# Designing a minibinder against a Caballeronia calidae kinase

The target is a serine/threonine protein kinase from Caballeronia calidae, possibly just one domain of it. The site combines a helical face with a neighbouring strand and loops.

Target sequence: MYSMGIYFLEILLEPIPGDGWTGAARFSRRDDYKRHADVPKAVFPSHIVRPTKGSAEAAIADWARGLVETSADVVEASLRLAGEA

Starting binder, 81 residues: NSEEEDIDQLIKIIILLLRILFILMDYFYDIYANAGSPSSFFSASASASSAIATAIEIIETMIELLRDLLKRLLEEKDKKQ

Computed backbone of the complex, before any changes:
């Protein structure tokens, strides 16, 4: 898990048989962990495929940082929707 | 309330579309970046590079339009509270 300002970032890695590793970025808000056990989370799948687990993780983390830098409003909207019961 | 449910569904659809567009944009950026590689088969085709750059530009425009619509829908939802 990475800390990115007001967000925590998890990299969800999946093996591709014969082709290496891919994955998704899962965001949550740091402040939401103060309230409940059920913290809202938003998952953004990537297209990234790399030969090793470590290289996939690094590439997806860089991609996820770009999402926050350019599209934080979409990340927030996704978290807001996830948190509405 | 069916109006609030409709707004929520539109927001969900737009976020889904944005997730798809983020994947496509990143995919086309990888292809475009590799087109300049000495060992890339794309380095021999100016037409392919131009098409990929155009696709990236279209996707960026679509993302901006959907982000604006998302903002307006969230503001409308907030007014109904």
């Amino acid at each position: 898990m990475y800390s990115m300002g007001i967000y925590f970032l998890e990299i969800l890695l999946e093996p591709i048989p014969g082709d290496g590793w891919t994955g998704a970025a899962r965001f949550s808000r740091r402040d939401d962990y103060k309230r409940h056990a059920d913290v809202p989370k938003a998952v953004f799948p990537s297209h990234i495929v790399r030969p090793t687990k470590g290289s996939a993780e690094a590439a997806i983390a860089d991609w996820a940082r770009g999402l926050v830098e350019t599209s934080a409003d979409v990340v927030e909207a996704s978290l807001r929707l996830a948190g509405e019961a | 309330n069916s109006e609030e449910e409709d707004i929520d569904q539109l927001i969900k659809i737009i976020i889904l579309l944005l997730r798809i567009l983020f994947i496509l944009m990143d995919y086309f950026y990888d292809i475009y970046a590799n087109a300049g590689s000495p060992s890339s088969f794309f380095s021999a085709s100016a037409s392919a590079s131009s098409a990929i750059a155009t696709a990236i530009e279209i996707i960026e425009t679509m993302i901006e339009l959907l982000r604006d619509l998302l903002k307006r829908l969230l503001e409308e939802k907030d007014k109904k509270q």

The structures here are computed, so every effect on binding is a prediction, not a measurement.

The binder's first helix lies across target Phe44, Leu67, Val74, Ala77 and Leu81 and reaches the loop carrying His47. Its second helix meets target Thr70, Asp73, Val74, Arg80 and Glu84. Each mutant changes one binder residue in the parent sequence, meaning the best design so far.

## The first helix near the target's His47 loop

Q: Binder Met25 has no steady target contact. Would Met25→Arg help or hurt the interaction?

A: Help, the prediction says, and this mutant becomes the parent sequence. Arg25 makes no steady contact either. Binder Asp26 gains a hydrogen bond to target Trp63, so the effect may be indirect.

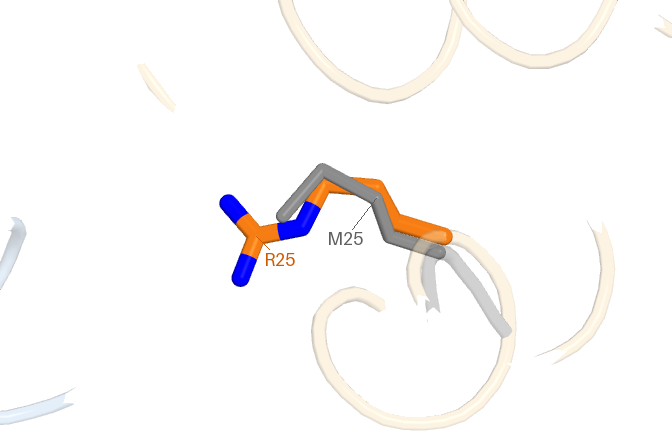
Met25→Arg, with no target residue close enough to draw; close-ups show old side chains in gray, new ones in orange and target residues in blue. These views use one predicted model apiece and draw its polar contacts as dashes; the discussion ignores those that don't recur across predictions.

Q: Binder Ile23 rests against target Pro45 and His47. True or false: with Ile23→Leu, the binder no longer binds as well as the parent sequence.

A: False; it is predicted to bind about as well. Leucine keeps those contacts and adds target Ser46, but the two similar aliphatic side chains seem interchangeable. Ile23 stays.

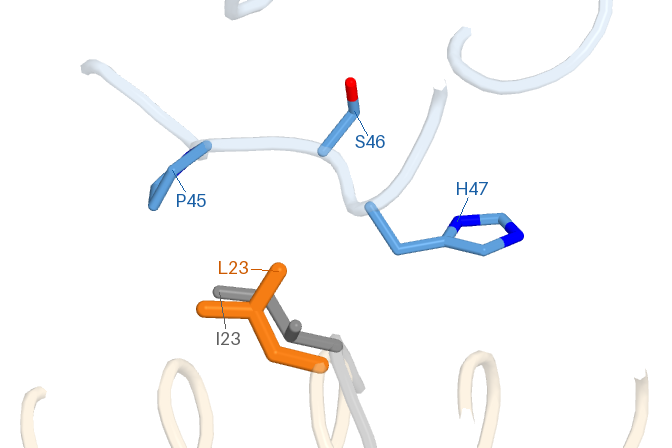
Ile23→Leu beside target Pro45, Ser46 and His47.

Q: Binder Tyr27 leans on target His47. What verdict would you give Tyr27→His?

A: Neutral; predicted binding is flat, and Tyr27 stays. The smaller ring still meets target His47, which apparently suffices, although binder Ile23 loses touch with that residue.

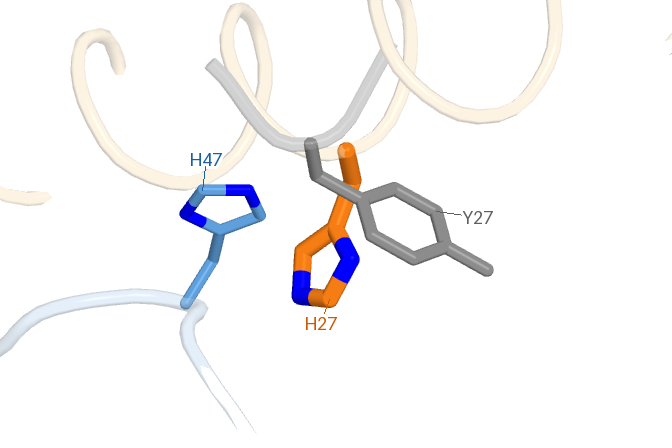
Tyr27→His beside target His47.

## The second helix and the target's helical face

Q: Binder Arg67 forms a salt bridge with target Asp73, hydrogen-bonds to the Thr70 backbone and lies against Val74. Comment on whether Arg67→Glu favours or disfavours binding.

A: It strongly disfavours predicted binding and is dropped. Glutamate still touches target Val74 and hydrogen-bonds to Ser71, but the Asp73 and Thr70 links vanish, as does packing by binder Ile23 and Lys77. An acid probably suits neither a carboxylate nor a backbone carbonyl as a partner.

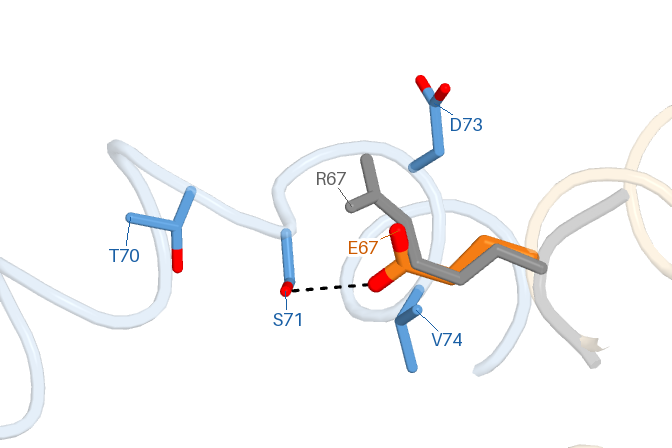
Arg67→Glu with target Thr70, Ser71, Asp73 and Val74.

Q: Binder Lys77 lies along target Arg80 and pairs with Glu84. Is the Lys77→Thr mutant a weaker or stronger partner?

A: Weaker, by prediction, so Lys77 stays. Threonine hydrogen-bonds to target Arg80, but it is short and uncharged, and the lost Glu84 salt bridge likely matters more.

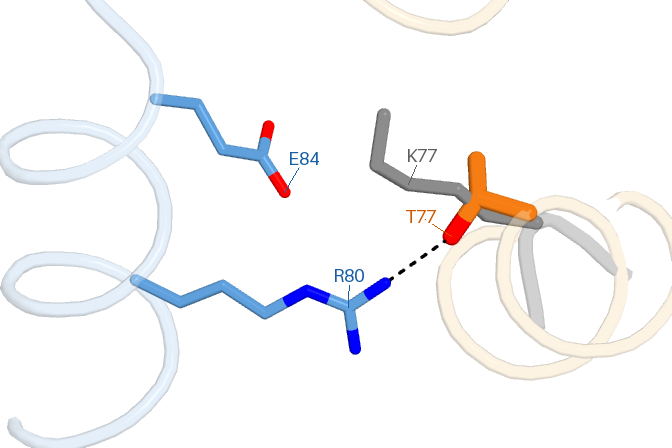
Lys77→Thr with target Arg80 and Glu84.

Q: Binder Asp78 makes a salt bridge with target Arg80. Would Asp78→Tyr help or hurt?

A: Hurt, and badly in the model; Asp78 stays. Tyrosine sits against target Arg80 and Glu84 and hydrogen-bonds to the latter. Yet the salt bridge is gone, binder Leu74 and Lys77 no longer contact Arg80, and binder Ile23 leaves target His47. The ring probably disrupts more than it supplies.

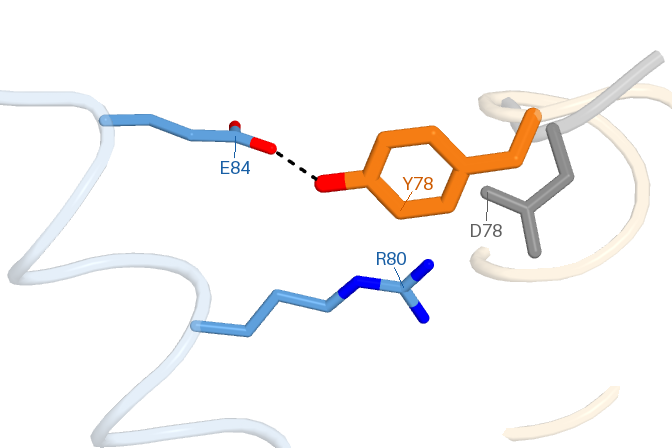
Asp78→Tyr with target Arg80 and Glu84.

## Across the target's strand, loop and helices

Q: Binder Ile23 still contacts target Pro45 and His47. True or false: with Ile23→Lys, the binder binds less well than the parent sequence.

A: False; it is predicted to bind better, and Lys23 is carried forward. Lysine lies against target Ser46 and His47 without forming a salt bridge. Leucine reached both without benefit, so a flexible chain with a polar tip may be what suits this loop.

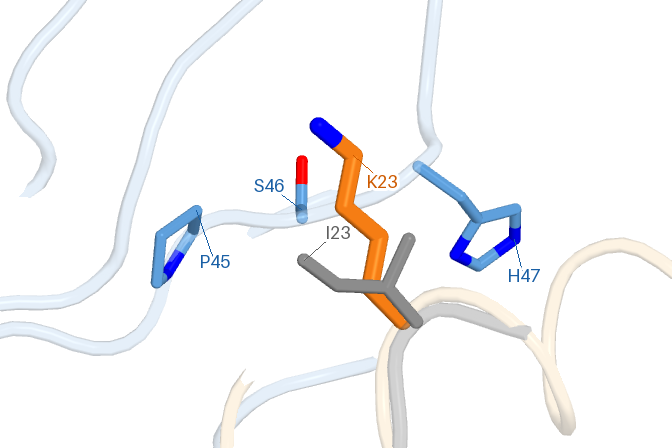
Ile23→Lys beside target Pro45, Ser46 and His47.

Q: Binder Arg19 hydrogen-bonds to the backbone of target Val43 and rests on Phe44. What verdict would you give Arg19→Ile?

A: Neutral; computed binding hardly moves, and Arg19 stays. Isoleucine contacts target Phe44 and Pro45, perhaps offsetting the lost hydrogen bond and binder Ile15's lost contact with target Leu81.

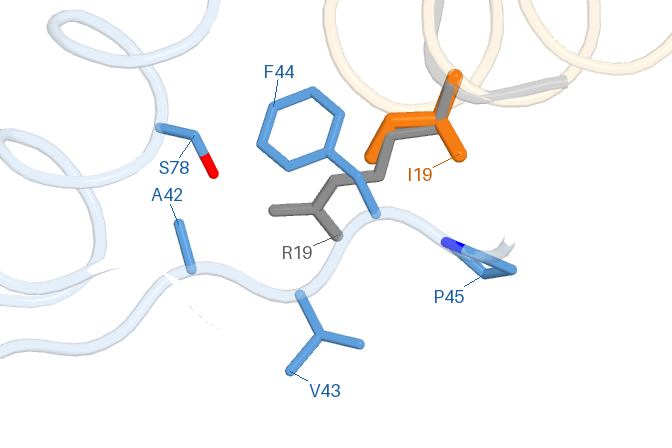
Arg19→Ile with target Ala42, Val43, Phe44, Pro45 and Ser78.

Q: Binder Arg25 has no steady partner on the target. Comment on whether Arg25→Lys favours or disfavours binding.

A: It disfavours predicted binding by a wide margin, so Arg25 stays. Lysine has no steady partner either, and the contacts do not explain the drop. Positive charge alone evidently cannot account for arginine's advantage over methionine.

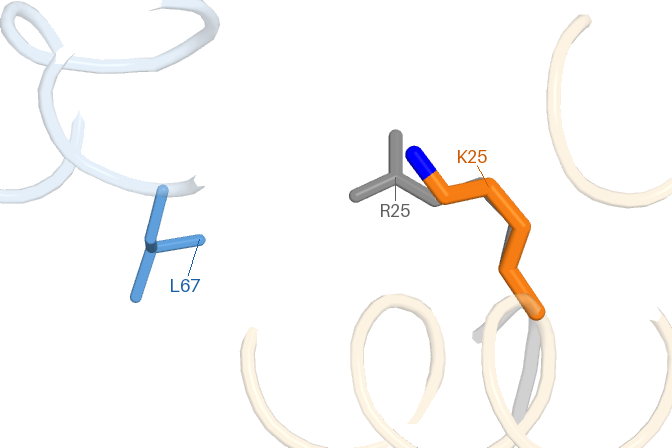
Arg25→Lys near target Leu67.

Q: Binder Leu74 sits against target Arg80. Is the Leu74→Tyr mutant a weaker or stronger partner?

A: Apparently neither, in the model, and Leu74 stays. Tyrosine keeps the target Arg80 contact, touches Ala77 and hydrogen-bonds to its backbone. There seems to be room for a ring but little reward.

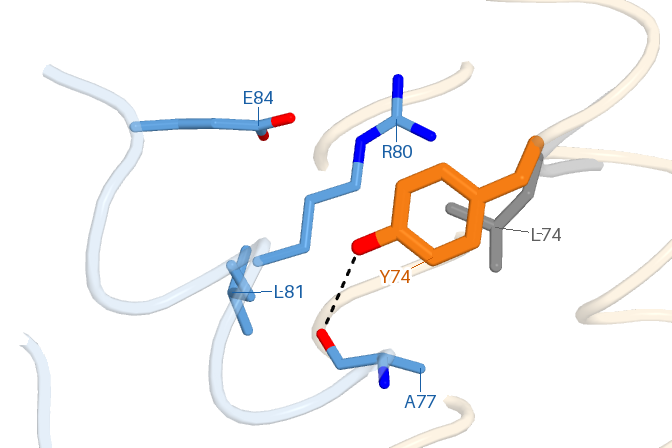
Leu74→Tyr with target Ala77, Arg80, Leu81 and Glu84.

Q: Binder Leu24 makes no lasting target contact. Would Leu24→Gly help or hurt?

A: Neither, really, as predicted; Leu24 stays. Glycine makes no contact either. It can destabilize a helix, but no such cost shows in this outcome.

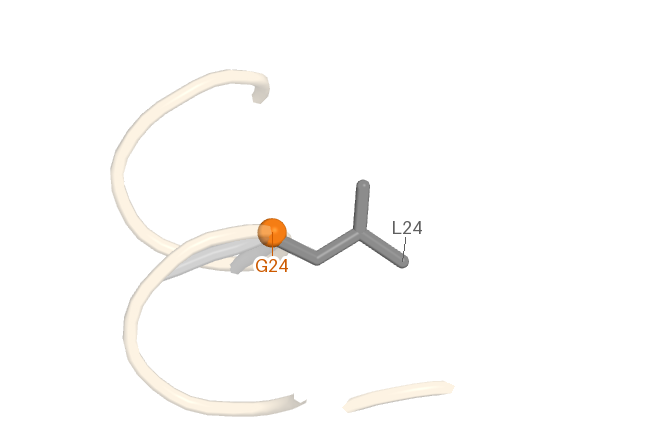
Leu24→Gly, with no target residue close enough to draw.

Q: Binder Asp26 presses against target His47 and Trp63 and hydrogen-bonds to Trp63. True or false: Asp26→Gly leaves the binder a poorer partner than the parent sequence.

A: False; predicted binding improves, and Gly26 joins the parent sequence. The target Trp63 contacts disappear, and the binder's backbone hydrogen-bonds to target His47. Removing the side chain may let the helix settle against the loop, or spare the cost of partly burying a charge.

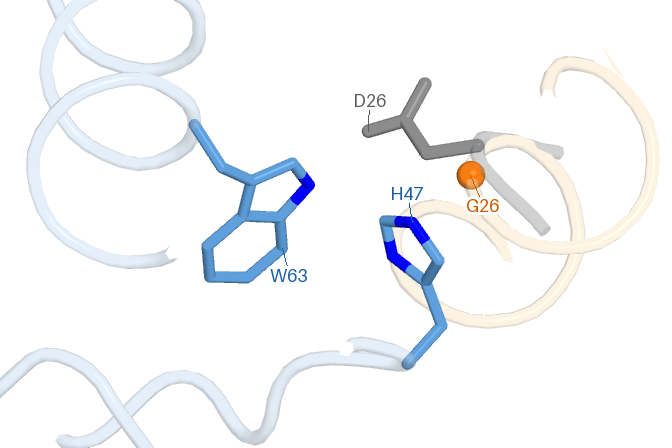
Asp26→Gly with target His47 and Trp63.

## Along both binder helices and their connecting loop

Q: Binder Arg67 still engages target Asp73, Val74 and the Thr70 backbone. What verdict would you give Arg67→Asn?

A: Unfavourable; predicted binding goes down, and Arg67 stays. Asparagine only grazes target Val74. Since a neutral residue also falls short, arginine's reach and positive charge probably contribute in their own right.

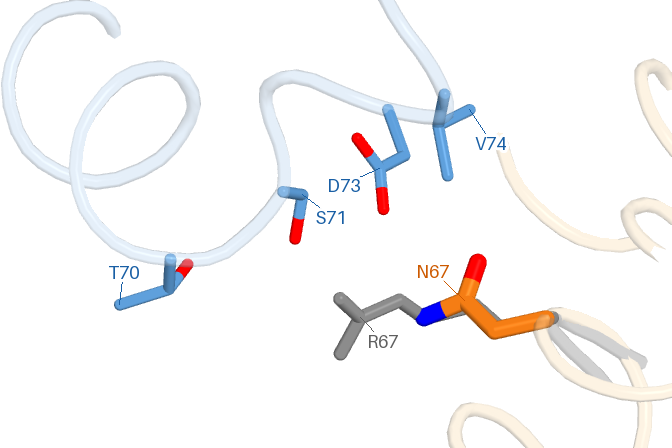
Arg67→Asn with target Thr70, Ser71, Asp73 and Val74.

Q: Binder Lys77 pairs with target Glu84. Comment on whether Lys77→Arg favours or disfavours binding.

A: It does neither in the prediction, so Lys77 stays. Arginine preserves the salt bridge, likely the key feature, but approaches the like-charged target Arg80. Meanwhile binder Leu74 loses contact with that arginine, and binder Asp8 no longer sits near target Glu84, another like charge.

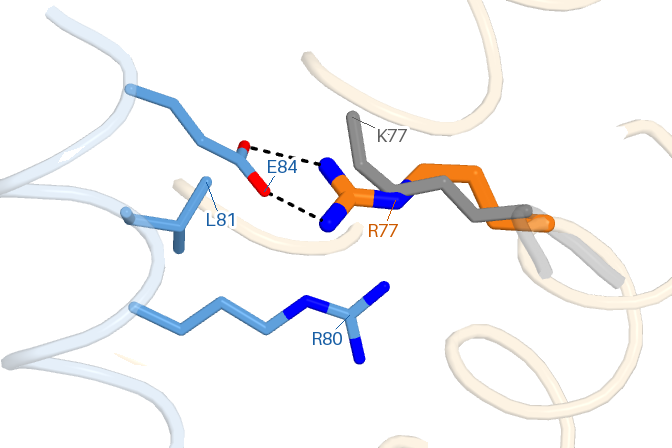
Lys77→Arg with target Arg80, Leu81 and Glu84.

Q: Binder Asp6, early in the first helix, has no steady target contact. Is the Asp6→Glu mutant a weaker or stronger partner?

A: Neither, according to the model; Asp6 stays. Glutamate keeps the charge and still finds no partner, so little should change.

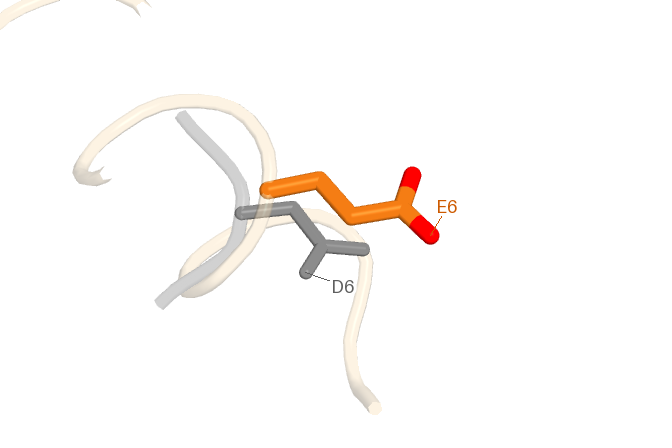
Asp6→Glu, with no target residue close enough to draw.

Q: Binder Arg19 still meets target Phe44 and the Val43 backbone. Now that the parent sequence carries Gly26, would Arg19→Ile help or hurt?

A: Again neither, by prediction, and Arg19 stays. Isoleucine touches target Phe44 and Pro45, while binder Ile15 leaves target Leu81. Nonpolar contact again seems a fair trade for the hydrogen bond.

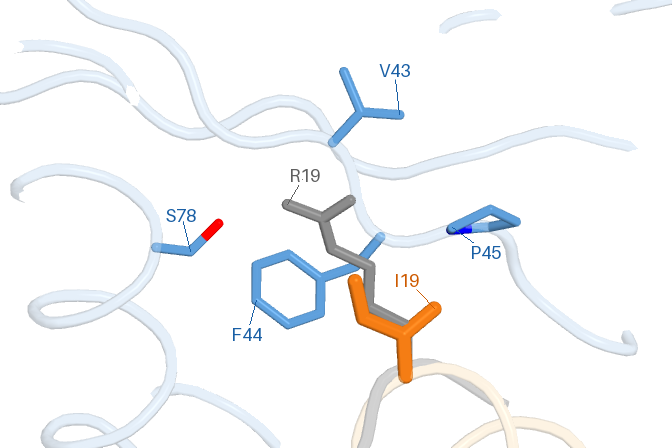
Arg19→Ile with target Val43, Phe44, Pro45 and Ser78.

Q: Binder Glu57, in the second helix, has no steady target contact. True or false: Glu57→Ser weakens binding.

A: False; computed binding is about the same, and Glu57 stays. Serine also makes no contact, suggesting that this charge matters little to the interface.

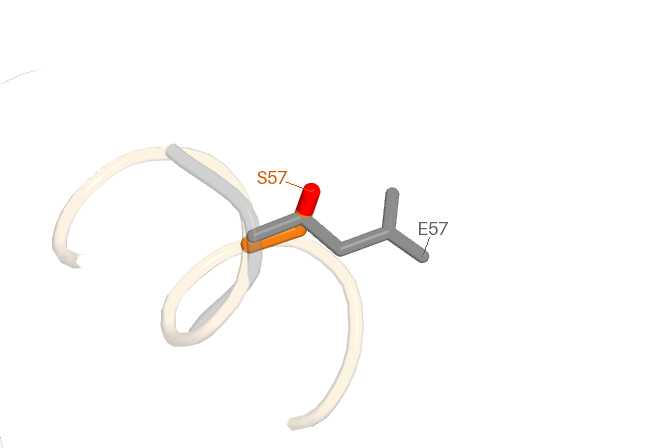
Glu57→Ser, with no target residue close enough to draw.

Q: Binder Phe42, in the connecting loop, makes no lasting target contact. What verdict would you give Phe42→Lys?

A: Neutral; predicted binding holds level, and Phe42 stays. The chemistry changes sharply, but lysine does not engage the target either, which probably explains the indifference.

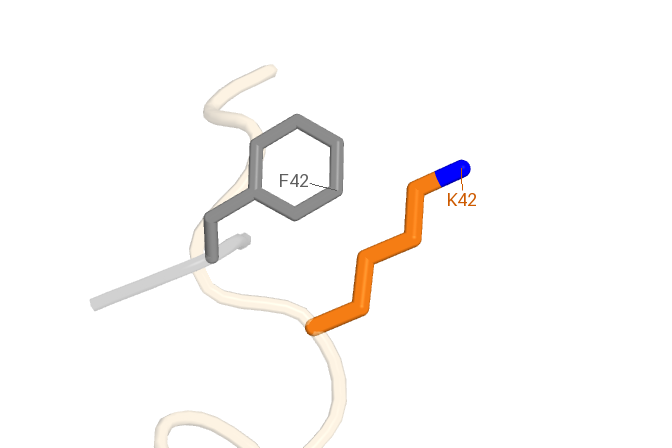
Phe42→Lys, with no target residue close enough to draw.

Q: Binder Ile31, in the first helix, has no steady target partner. Comment on whether Ile31→Leu favours or disfavours binding.

A: It does neither in the model, and Ile31 stays. Leucine is similarly hydrophobic and also finds no partner.

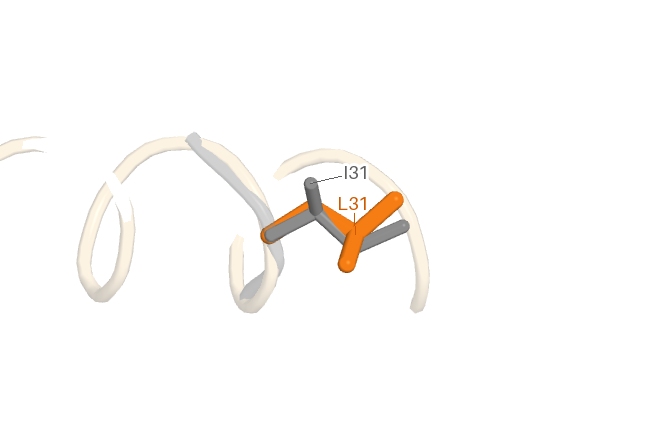
Ile31→Leu, with no target residue close enough to draw.

## The whole interface

The best design carries Met25→Arg + Ile23→Lys + Asp26→Gly. Its predicted binding is far better than the starting binder's, and its interface is modelled with confidence.

Final sequence: NSEEEDIDQLIKIIILLLRILFKLRGYFYDIYANAGSPSSFFSASASASSAIATAIEIIETMIELLRDLLKRLLEEKDKKQ

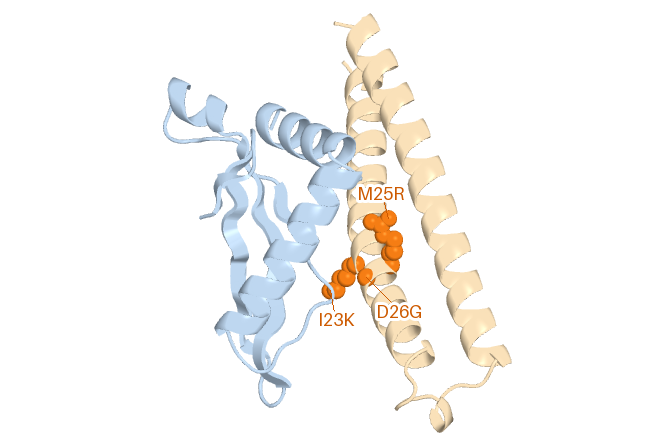
The final complex, with the target in pale blue, the binder in pale orange and side chains that differ from the start as orange spheres.

The predictions favour a nonpolar centre with charged residues along one side. Binder Phe22 contacts target Phe44, Leu67, Ser71 and Val74, while binder Ile15, Leu18 and Leu70 cover the stretch from target Val74 to Leu81. These positions were never mutated, so their importance is inferred from the structures.

On the second helix, the models favour matched charges: arginine at binder position 67 for target Asp73 and the Thr70 backbone, lysine or arginine at 77 for target Glu84, and aspartate at 78 for target Arg80.

At the target's His47 loop, they favour lysine at binder position 23, glycine at 26 and a tyrosine or histidine ring at 27, with binder Asp30 supplying an untested hydrogen bond. Binder position 19 accepts arginine or isoleucine, and 74 accepts leucine or tyrosine.

The predictions argue against giving up a salt bridge for a new hydrogen bond or extra bulk. They also argue against replacing binder Arg25, even with lysine, although no steady contact explains its value.